Editing a nanobody against a bacterial MPN domain-containing protein

The target, an MPN domain-containing protein from bacteria: MKELPLSERPYEKCLRYGPEALSDSELLAVVIRTGSRGEKAVDLARKVLGSLPQKNLGGLFQVSLKQLQEIRGIGKVKAVQLKCMAEFTKRMVRCSMPLEQLKCSEPEQVAAYYCQQMRFLETEQVLLLVLDGKNAVIQEIVISNGSFNASVASPREIFYNALKHRAVSILLLHNHPSGDPSPSREDMLLTKRIRDVGQMIGIELVDHIVIGDNRYTSFRESGYL

The starting nanobody, numbered sequentially along the chain: QVQLQESGGGLVQAGGSLRLSCAASGRTSSIQNVGWFRQAPGKEREFVAAIFVRIGKTKYVDSVKGRFTISRDNSKNTVYLEMNSLKPEDTAVYYCGANRVYPLNPGDESLYEYWGQGTQVTVSS

Predicted complex (target, then binder):
Amino acid sequence: MKELPLSERPYEKCLRYGPEALSDSELLAVVIRTGSRGEKAVDLARKVLGSLPQKNLGGLFQVSLKQLQEIRGIGKVKAVQLKCMAEFTKRMVRCSMPLEQLKCSEPEQVAAYYCQQMRFLETEQVLLLVLDGKNAVIQEIVISNGSFNASVASPREIFYNALKHRAVSILLLHNHPSGDPSPSREDMLLTKRIRDVGQMIGIELVDHIVIGDNRYTSFRESGYL
Amino acid sequence: QVQLQESGGGLVQAGGSLRLSCAASGRTSSIQNVGWFRQAPGKEREFVAAIFVRIGKTKYVDSVKGRFTISRDNSKNTVYLEMNSLKPEDTAVYYCGANRVYPLNPGDESLYEYWGQGTQVTVSS
Repeated sequence: MKELPLSERPYEKCLRYGPEALSDSELLAVVIRTGSRGEKAVDLARKVLGSLPQKNLGGLFQVSLKQLQEIRGIGKVKAVQLKCMAEFTKRMVRCSMPLEQLKCSEPEQVAAYYCQQMRFLETEQVLLLVLDGKNAVIQEIVISNGSFNASVASPREIFYNALKHRAVSILLLHNHPSGDPSPSREDMLLTKRIRDVGQMIGIELVDHIVIGDNRYTSFRESGYL
Repeated sequence: QVQLQESGGGLVQAGGSLRLSCAASGRTSSIQNVGWFRQAPGKEREFVAAIFVRIGKTKYVDSVKGRFTISRDNSKNTVYLEMNSLKPEDTAVYYCGANRVYPLNPGDESLYEYWGQGTQVTVSS
């Protein structure tokens, strides 16, 4: 079961060209190491990838151990390995970029951080990030475990929390469980009001970021601020 | 609601240049991101380049950095891929894709909402 030419084996390909040269199937093959009896690890990895939700690596966060074991060639051990890999990924994102090191002037970085954490939420959550003069997060405040709207995310509520925690500036963030991060007209109007109040009292709204399924909207970068 | 049409493909000698166009029609004001992908025979579709059209931010796969340039013509709703120093390995069908929101990974083809039909680029040695 070591039949691939040396240059096509995922392990050797990685050593020669780096991990970025590997396909998703090849990356999975490295993790599971061996195939099942009569099957190469790469071919088993293709079956795993094809069985995941949306047929991509992100599906590993959503499948159960039982669902993985329904794949021919994936037993208890390999299913645990795959789920642990997903858990390692989640923990490494949290450890390698602690919240204090997150630079909120870079919307792509903020979106990447919160997209991974919020994809496990079944409901909407509205967060206020309290920032210092270097756009680093001082405090993370849950404003609502519900939709972004005027009754829960009013300028009064936002700036009460901002002032209480001595914000230099603020960033708003919420997720859409639907996966579509497109802001509504109400989101646009409420965000503008919060920005205008912030300008008047000297606490800038740096951005409003809406998190979807591996997608995001940055109000600042989209020209809505 | 958005239609994409690629053009500008063809046959070119190694070392030559081509400019591909991705023309958008329909509700084009909603487009925030355009990406170019390519697929060689027997291979998976791979990312080439992307542009975040409003802010002009660009991303490239390493194999084309310095040779390919993605750009936008604001007046024509058209995104270009200028390909210089072409190699036989660049031979593929080139597809453009578009999004109304920013993909976290512009290289992930599954995140693209709209696609063109593709244009063939062939680089002879």

Nothing was measured in a lab: the structures were computed, and each effect was judged by how a prediction model rated the interface.

Step 1 was R54F+L104F, and predicted affinity fell sharply. In the starting binder, R54 in CDR2 hydrogen-bonded to the backbone of target S222, while L104 in CDR3 nestled against target A111, A112, C115, N214 and Y216. The variant could not be placed reliably. A phenyl ring may have crowded the leucine's site, but either edit could have been responsible.

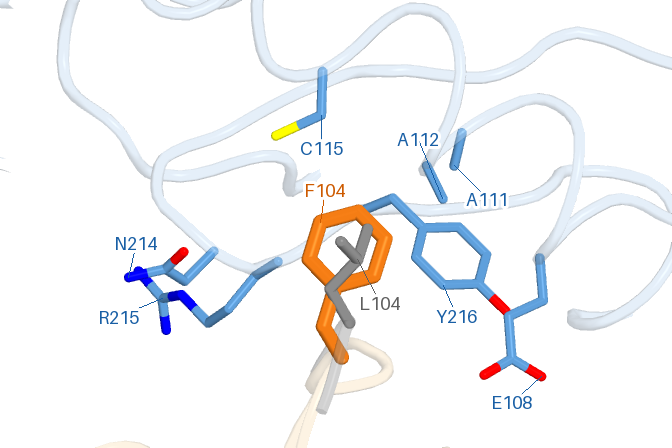
L104F, with the old side chain in gray, the new in orange and target residues, including A111, C115 and Y216, in blue. Here and below, any dashes link polar atoms that lie close in one sampled model; the description keeps to bonds found in a majority of the models.

Step 2, R54Y+Y102H, gave a better predicted binder and became the running best. Y54 lay against target S222 and G223 without the arginine's hydrogen bond. In CDR3, H102 kept the backbone pairing with target Y216, lost a hydrogen bond to the target E221 backbone and reached target S222. Binder Q32, F52 and R100 also gained contacts with target Y224, E221 and D180, respectively. Neither edit could be credited alone.

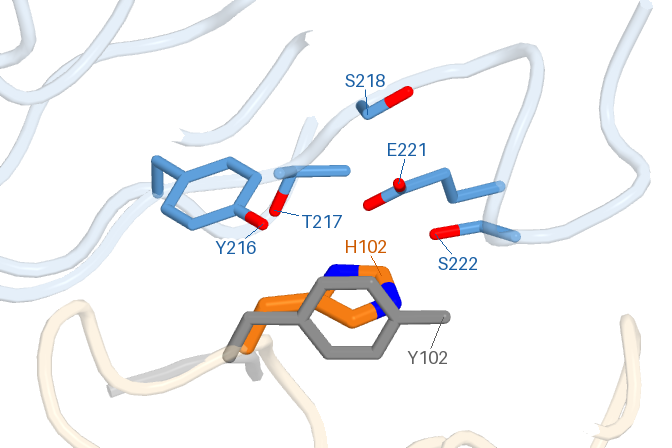
Y102H beside target Y216, E221 and S222.

With F52Y+Y54L in step 3, predicted affinity fell. Binder F52 had rested on target E221, whereas Y52 only grazed it, and L54 held target S222 but not G223. The new bonds from binder Q32 and R100 also disappeared, suggesting that a looser CDR2 fit affected the other loops.

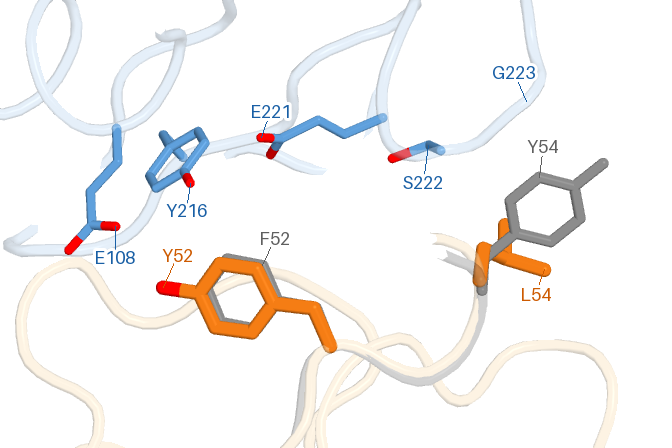
F52Y+Y54L near target E108, E221, S222 and G223, with the old binder laid onto the new pose.

Step 4 tried Y54W, a poorer predicted binder than the running best. Tryptophan covered target S222 and G223 as tyrosine had, but hydrogen bonds from binder Q32 to target Y224 and binder L111 to target R215 were lost. The larger ring perhaps shifted how the nanobody sat.

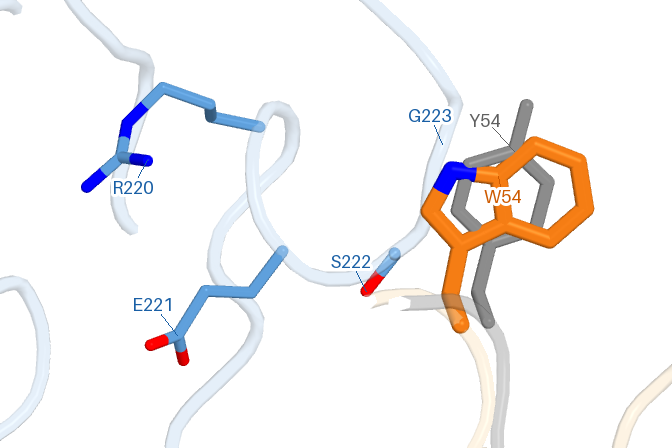
Y54W beside target E221, S222 and G223.

V101M, in step 5, left the design far less likely to bind, by the model. The binder's valine had fitted against target P181, S182 and R215, and with methionine no convincing complex emerged. That spot probably had little room for a long side chain.

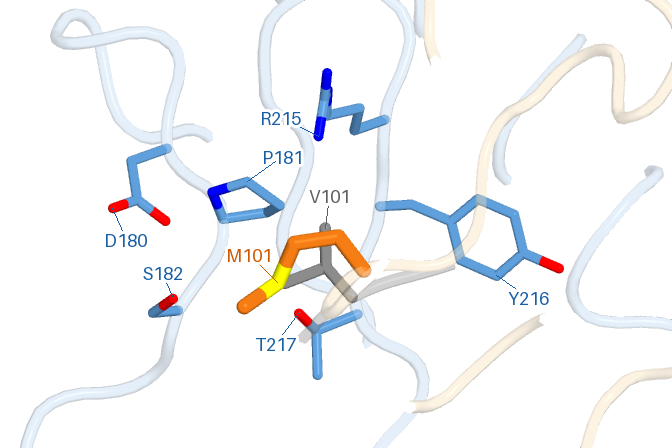
V101M near target P181, S182 and R215.

Step 6 combined K57N+P103S+S110H, and predicted affinity dropped steeply. Binder K57 had formed salt bridges with target E108 and E221, while P103 and S110 only brushed the target. The variant had no dependable placement. Losing the positive charge was a plausible cause, as was losing the proline's restraint on CDR3.

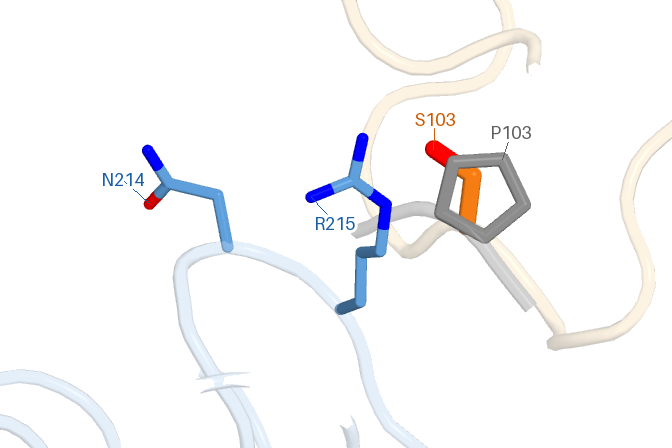
P103S near target N214 and R215, with the variant laid onto the earlier design's pose.

In step 7, Q32N lowered predicted affinity. This CDR1 glutamine had hydrogen-bonded to target Y224, and asparagine bonded to target S222 instead. One methylene shorter, the amide apparently could not reach its former partner.

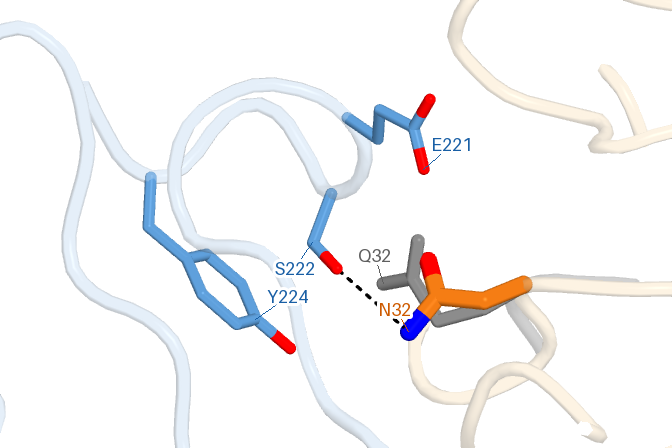
Q32N beside target S222 and Y224.

Step 8, Q32W+H102Y+L104I, produced a much poorer predicted binder. It removed the amide that bonded to target Y224, enlarged the ring beside target Y216 and moved the branch point of the side chain facing target A111 and C115. With no trustworthy structure, the three effects could not be separated.

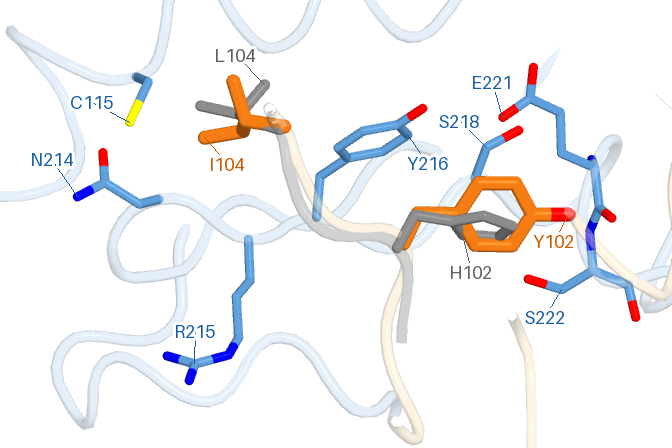
H102Y+L104I near target C115, Y216 and E221, with the variant laid onto the earlier design's pose.

Step 9 made H102N+L111V, and predicted affinity fell a long way. Binder H102 had leaned on target Y216, E221 and S222, and binder L111 on target N214 and R215. Both replacements were smaller and may have given up packing, though the model settled on no clear arrangement.

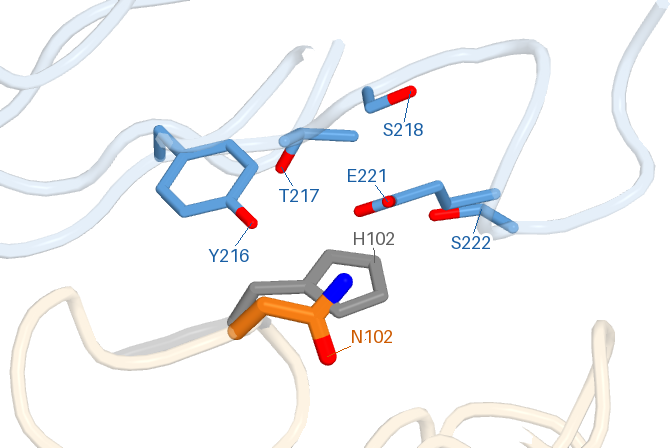
H102N near target Y216, E221 and S222, with the variant laid onto the earlier design's pose.

After K57L+V101R in step 10, the model found binding far less likely and offered no firm placement. Leucine could not replace the lysine's salt bridges to target E108 and E221. Arginine put a long, charged chain beside target P181 and R215, where crowding or repulsion may have added to the cost.

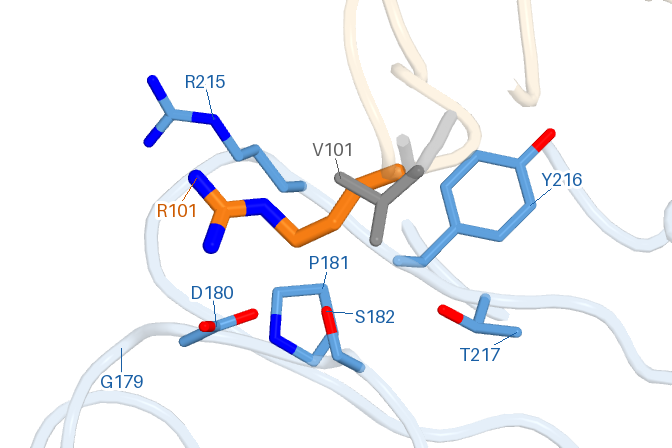
V101R near target D180, P181 and R215, with the variant laid onto the earlier design's pose.

Step 11 was F52W; predicted affinity rose, and the edit joined R54Y+Y102H in the running best. Phenylalanine had simply packed against target E221. Tryptophan kept that contact and hydrogen-bonded to target Y216 and E221, while binder H102 gained a hydrogen bond to target S222 and binder R100 lost its salt bridge. Since tyrosine had made no such bonds in step 3, the indole's shape and the position of its NH probably mattered more than polarity alone.

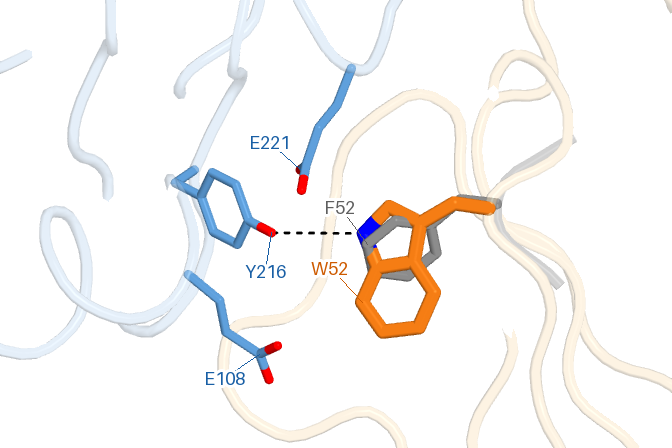
F52W beside target E108, Y216 and E221.

Step 12, V101T+L104V, was a far poorer predicted binder. T101 retained target P181 but let go of S182 and R215. V104 kept the backbone bond to target N214 and touched R215, but no longer reached A111 or Y216. Binder N99 picked up a hydrogen bond to target R215, while those to target Y224 and S222 vanished, so the disturbance seemed to spread beyond the edited sites.

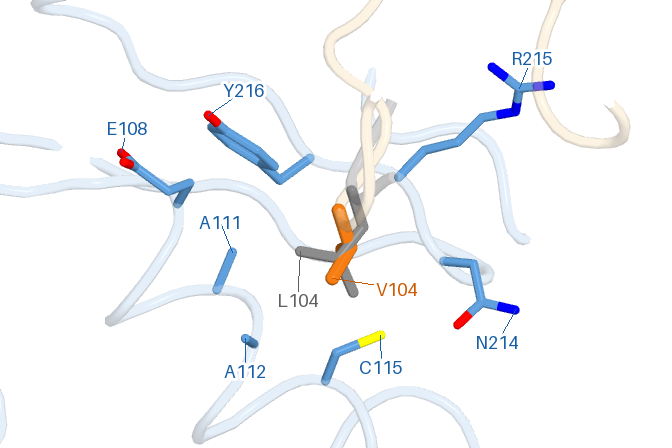
L104V among target A111, A112, C115, N214 and Y216.

Y54E+P103V+L104M followed in step 13, and predicted affinity declined. E54 lost the tyrosine's contact with target E221, possibly through repulsion between the acids. V103 stayed peripheral, and M104 exchanged target A112 for R215. Binder W52 also stopped packing against target E221, but no single edit could be blamed.

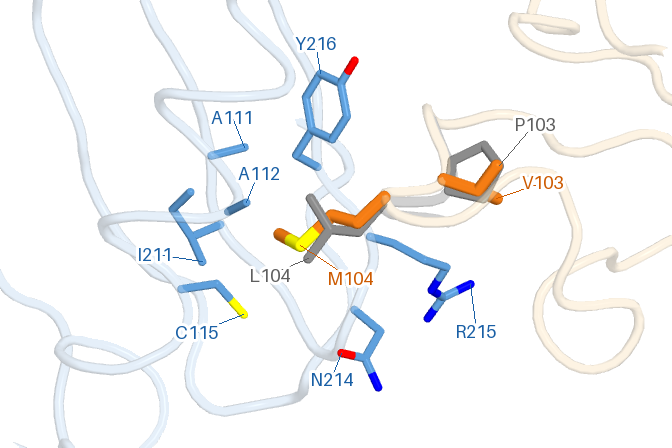
P103V+L104M near target A111, C115, N214 and R215.

Step 14 took V101T alone, which the model made less likely to bind than the running best. Threonine kept target P181 and S182 but lost R215, which again hydrogen-bonded to binder N99. A hydroxyl in place of a methyl apparently suited these surroundings less well. The milder loss implied that L104V had added to the damage in step 12.

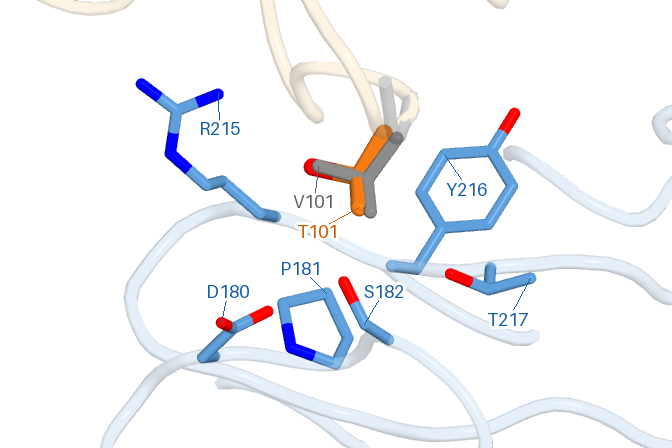
V101T beside target P181, S182 and R215.

In step 15, I55Y+H102F+L104T sent predicted affinity down sharply. Y55 touched target E221 as isoleucine had. F102 could not make the histidine's hydrogen bond to target S222, and T104 lost target Y216 despite an extra bond to the target N214 backbone. Both backbone pairings survived, so they evidently were not enough by themselves.

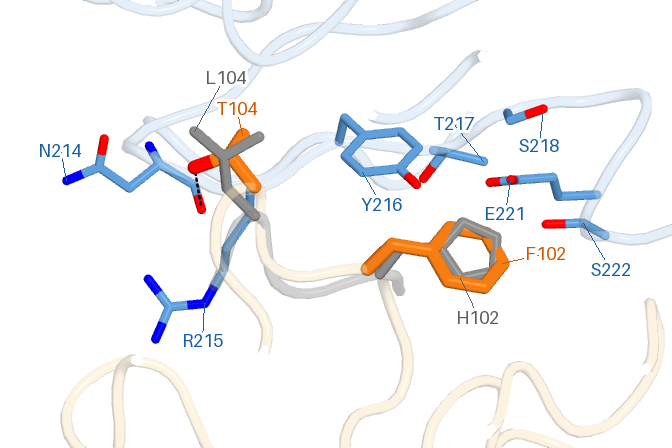
H102F+L104T near target N214, Y216 and S222.

Step 16, E113R, made a much poorer predicted binder. This CDR3 glutamate had only skimmed target R215, and arginine found no lasting contact, while binder W52 and Y54 lost their packing against target E221. Reversing the charge near target R215 probably introduced repulsion, which can act without close contact.

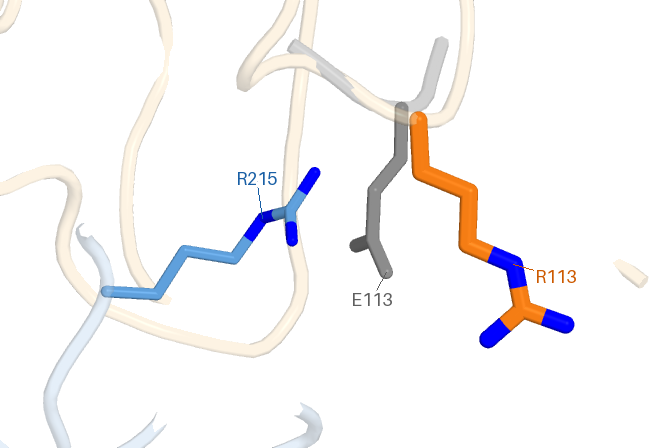
E113R near target R215.

Step 17 brought N99L+V101T+L104V, and predicted affinity rose, making this the running best. T101 touched only target P181, and V104 met target A112, N214 and R215, giving up A111, C115 and Y216. The design differed from that of step 12 only by N99L, so that edit turned a large loss into a gain. Asparagine had made no stable contact in the previous running best, and L99 merely grazed target R215, but binder L111 now packed against that arginine and binder E113 formed a salt bridge with it. Leucine could not make the N99 hydrogen bond seen in steps 12 and 14, which may have freed target R215 for these partners.

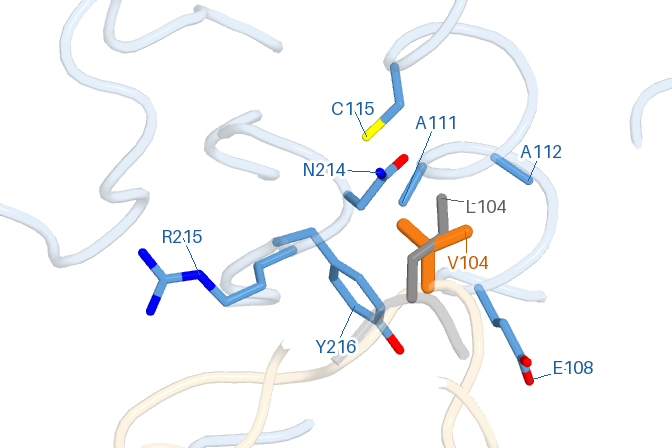
L104V beside target A112, N214 and R215.

The best design overall carried F52W+R54Y+N99L+V101T+Y102H+L104V and was a far better predicted binder than the start, with a confidently modelled interface: QVQLQESGGGLVQAGGSLRLSCAASGRTSSIQNVGWFRQAPGKEREFVAAIWVYIGKTKYVDSVKGRFTISRDNSKNTVYLEMNSLKPEDTAVYYCGALRTHPVNPGDESLYEYWGQGTQVTVSS

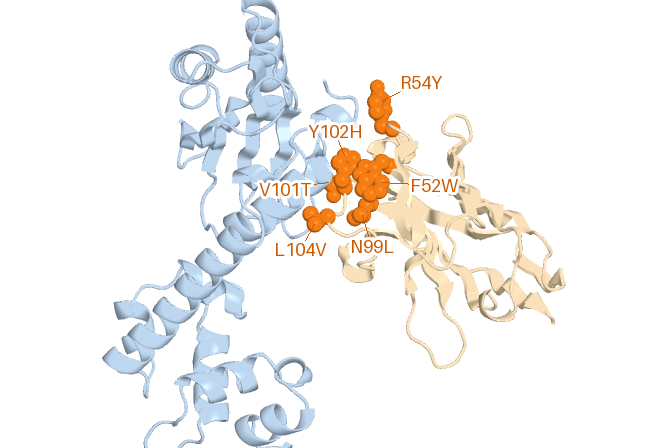
The whole final complex, with the target pale blue, the binder pale orange and side chains that differ from the start as orange spheres.

The predictions favored a binder whose CDR3 backbone paired with target Y216 and N214 through positions 102 and 104. Histidine suited 102, where it could both pack and hydrogen-bond to target S222. Position 104 took leucine, or valine in the company of L99 and T101. Position 101 called for a small branched residue against target P181, with threonine succeeding only in that same combination. Around target R215, the favored binder residues were leucines at 99 and 111 and an acid at 113.

Elsewhere on the binder, the model preferred tryptophan at 52 to bond with target Y216 and E221, tyrosine at 54 over target S222 and G223, and glutamine at 32 to reach target Y224. The best design also retained I55 against target E221 and lysines at 57 and 59 facing target E108, though none was tested alone. The clearest things to avoid were a long side chain at 101, a positive charge at 113, a shorter amide at 32 and tryptophan at 54.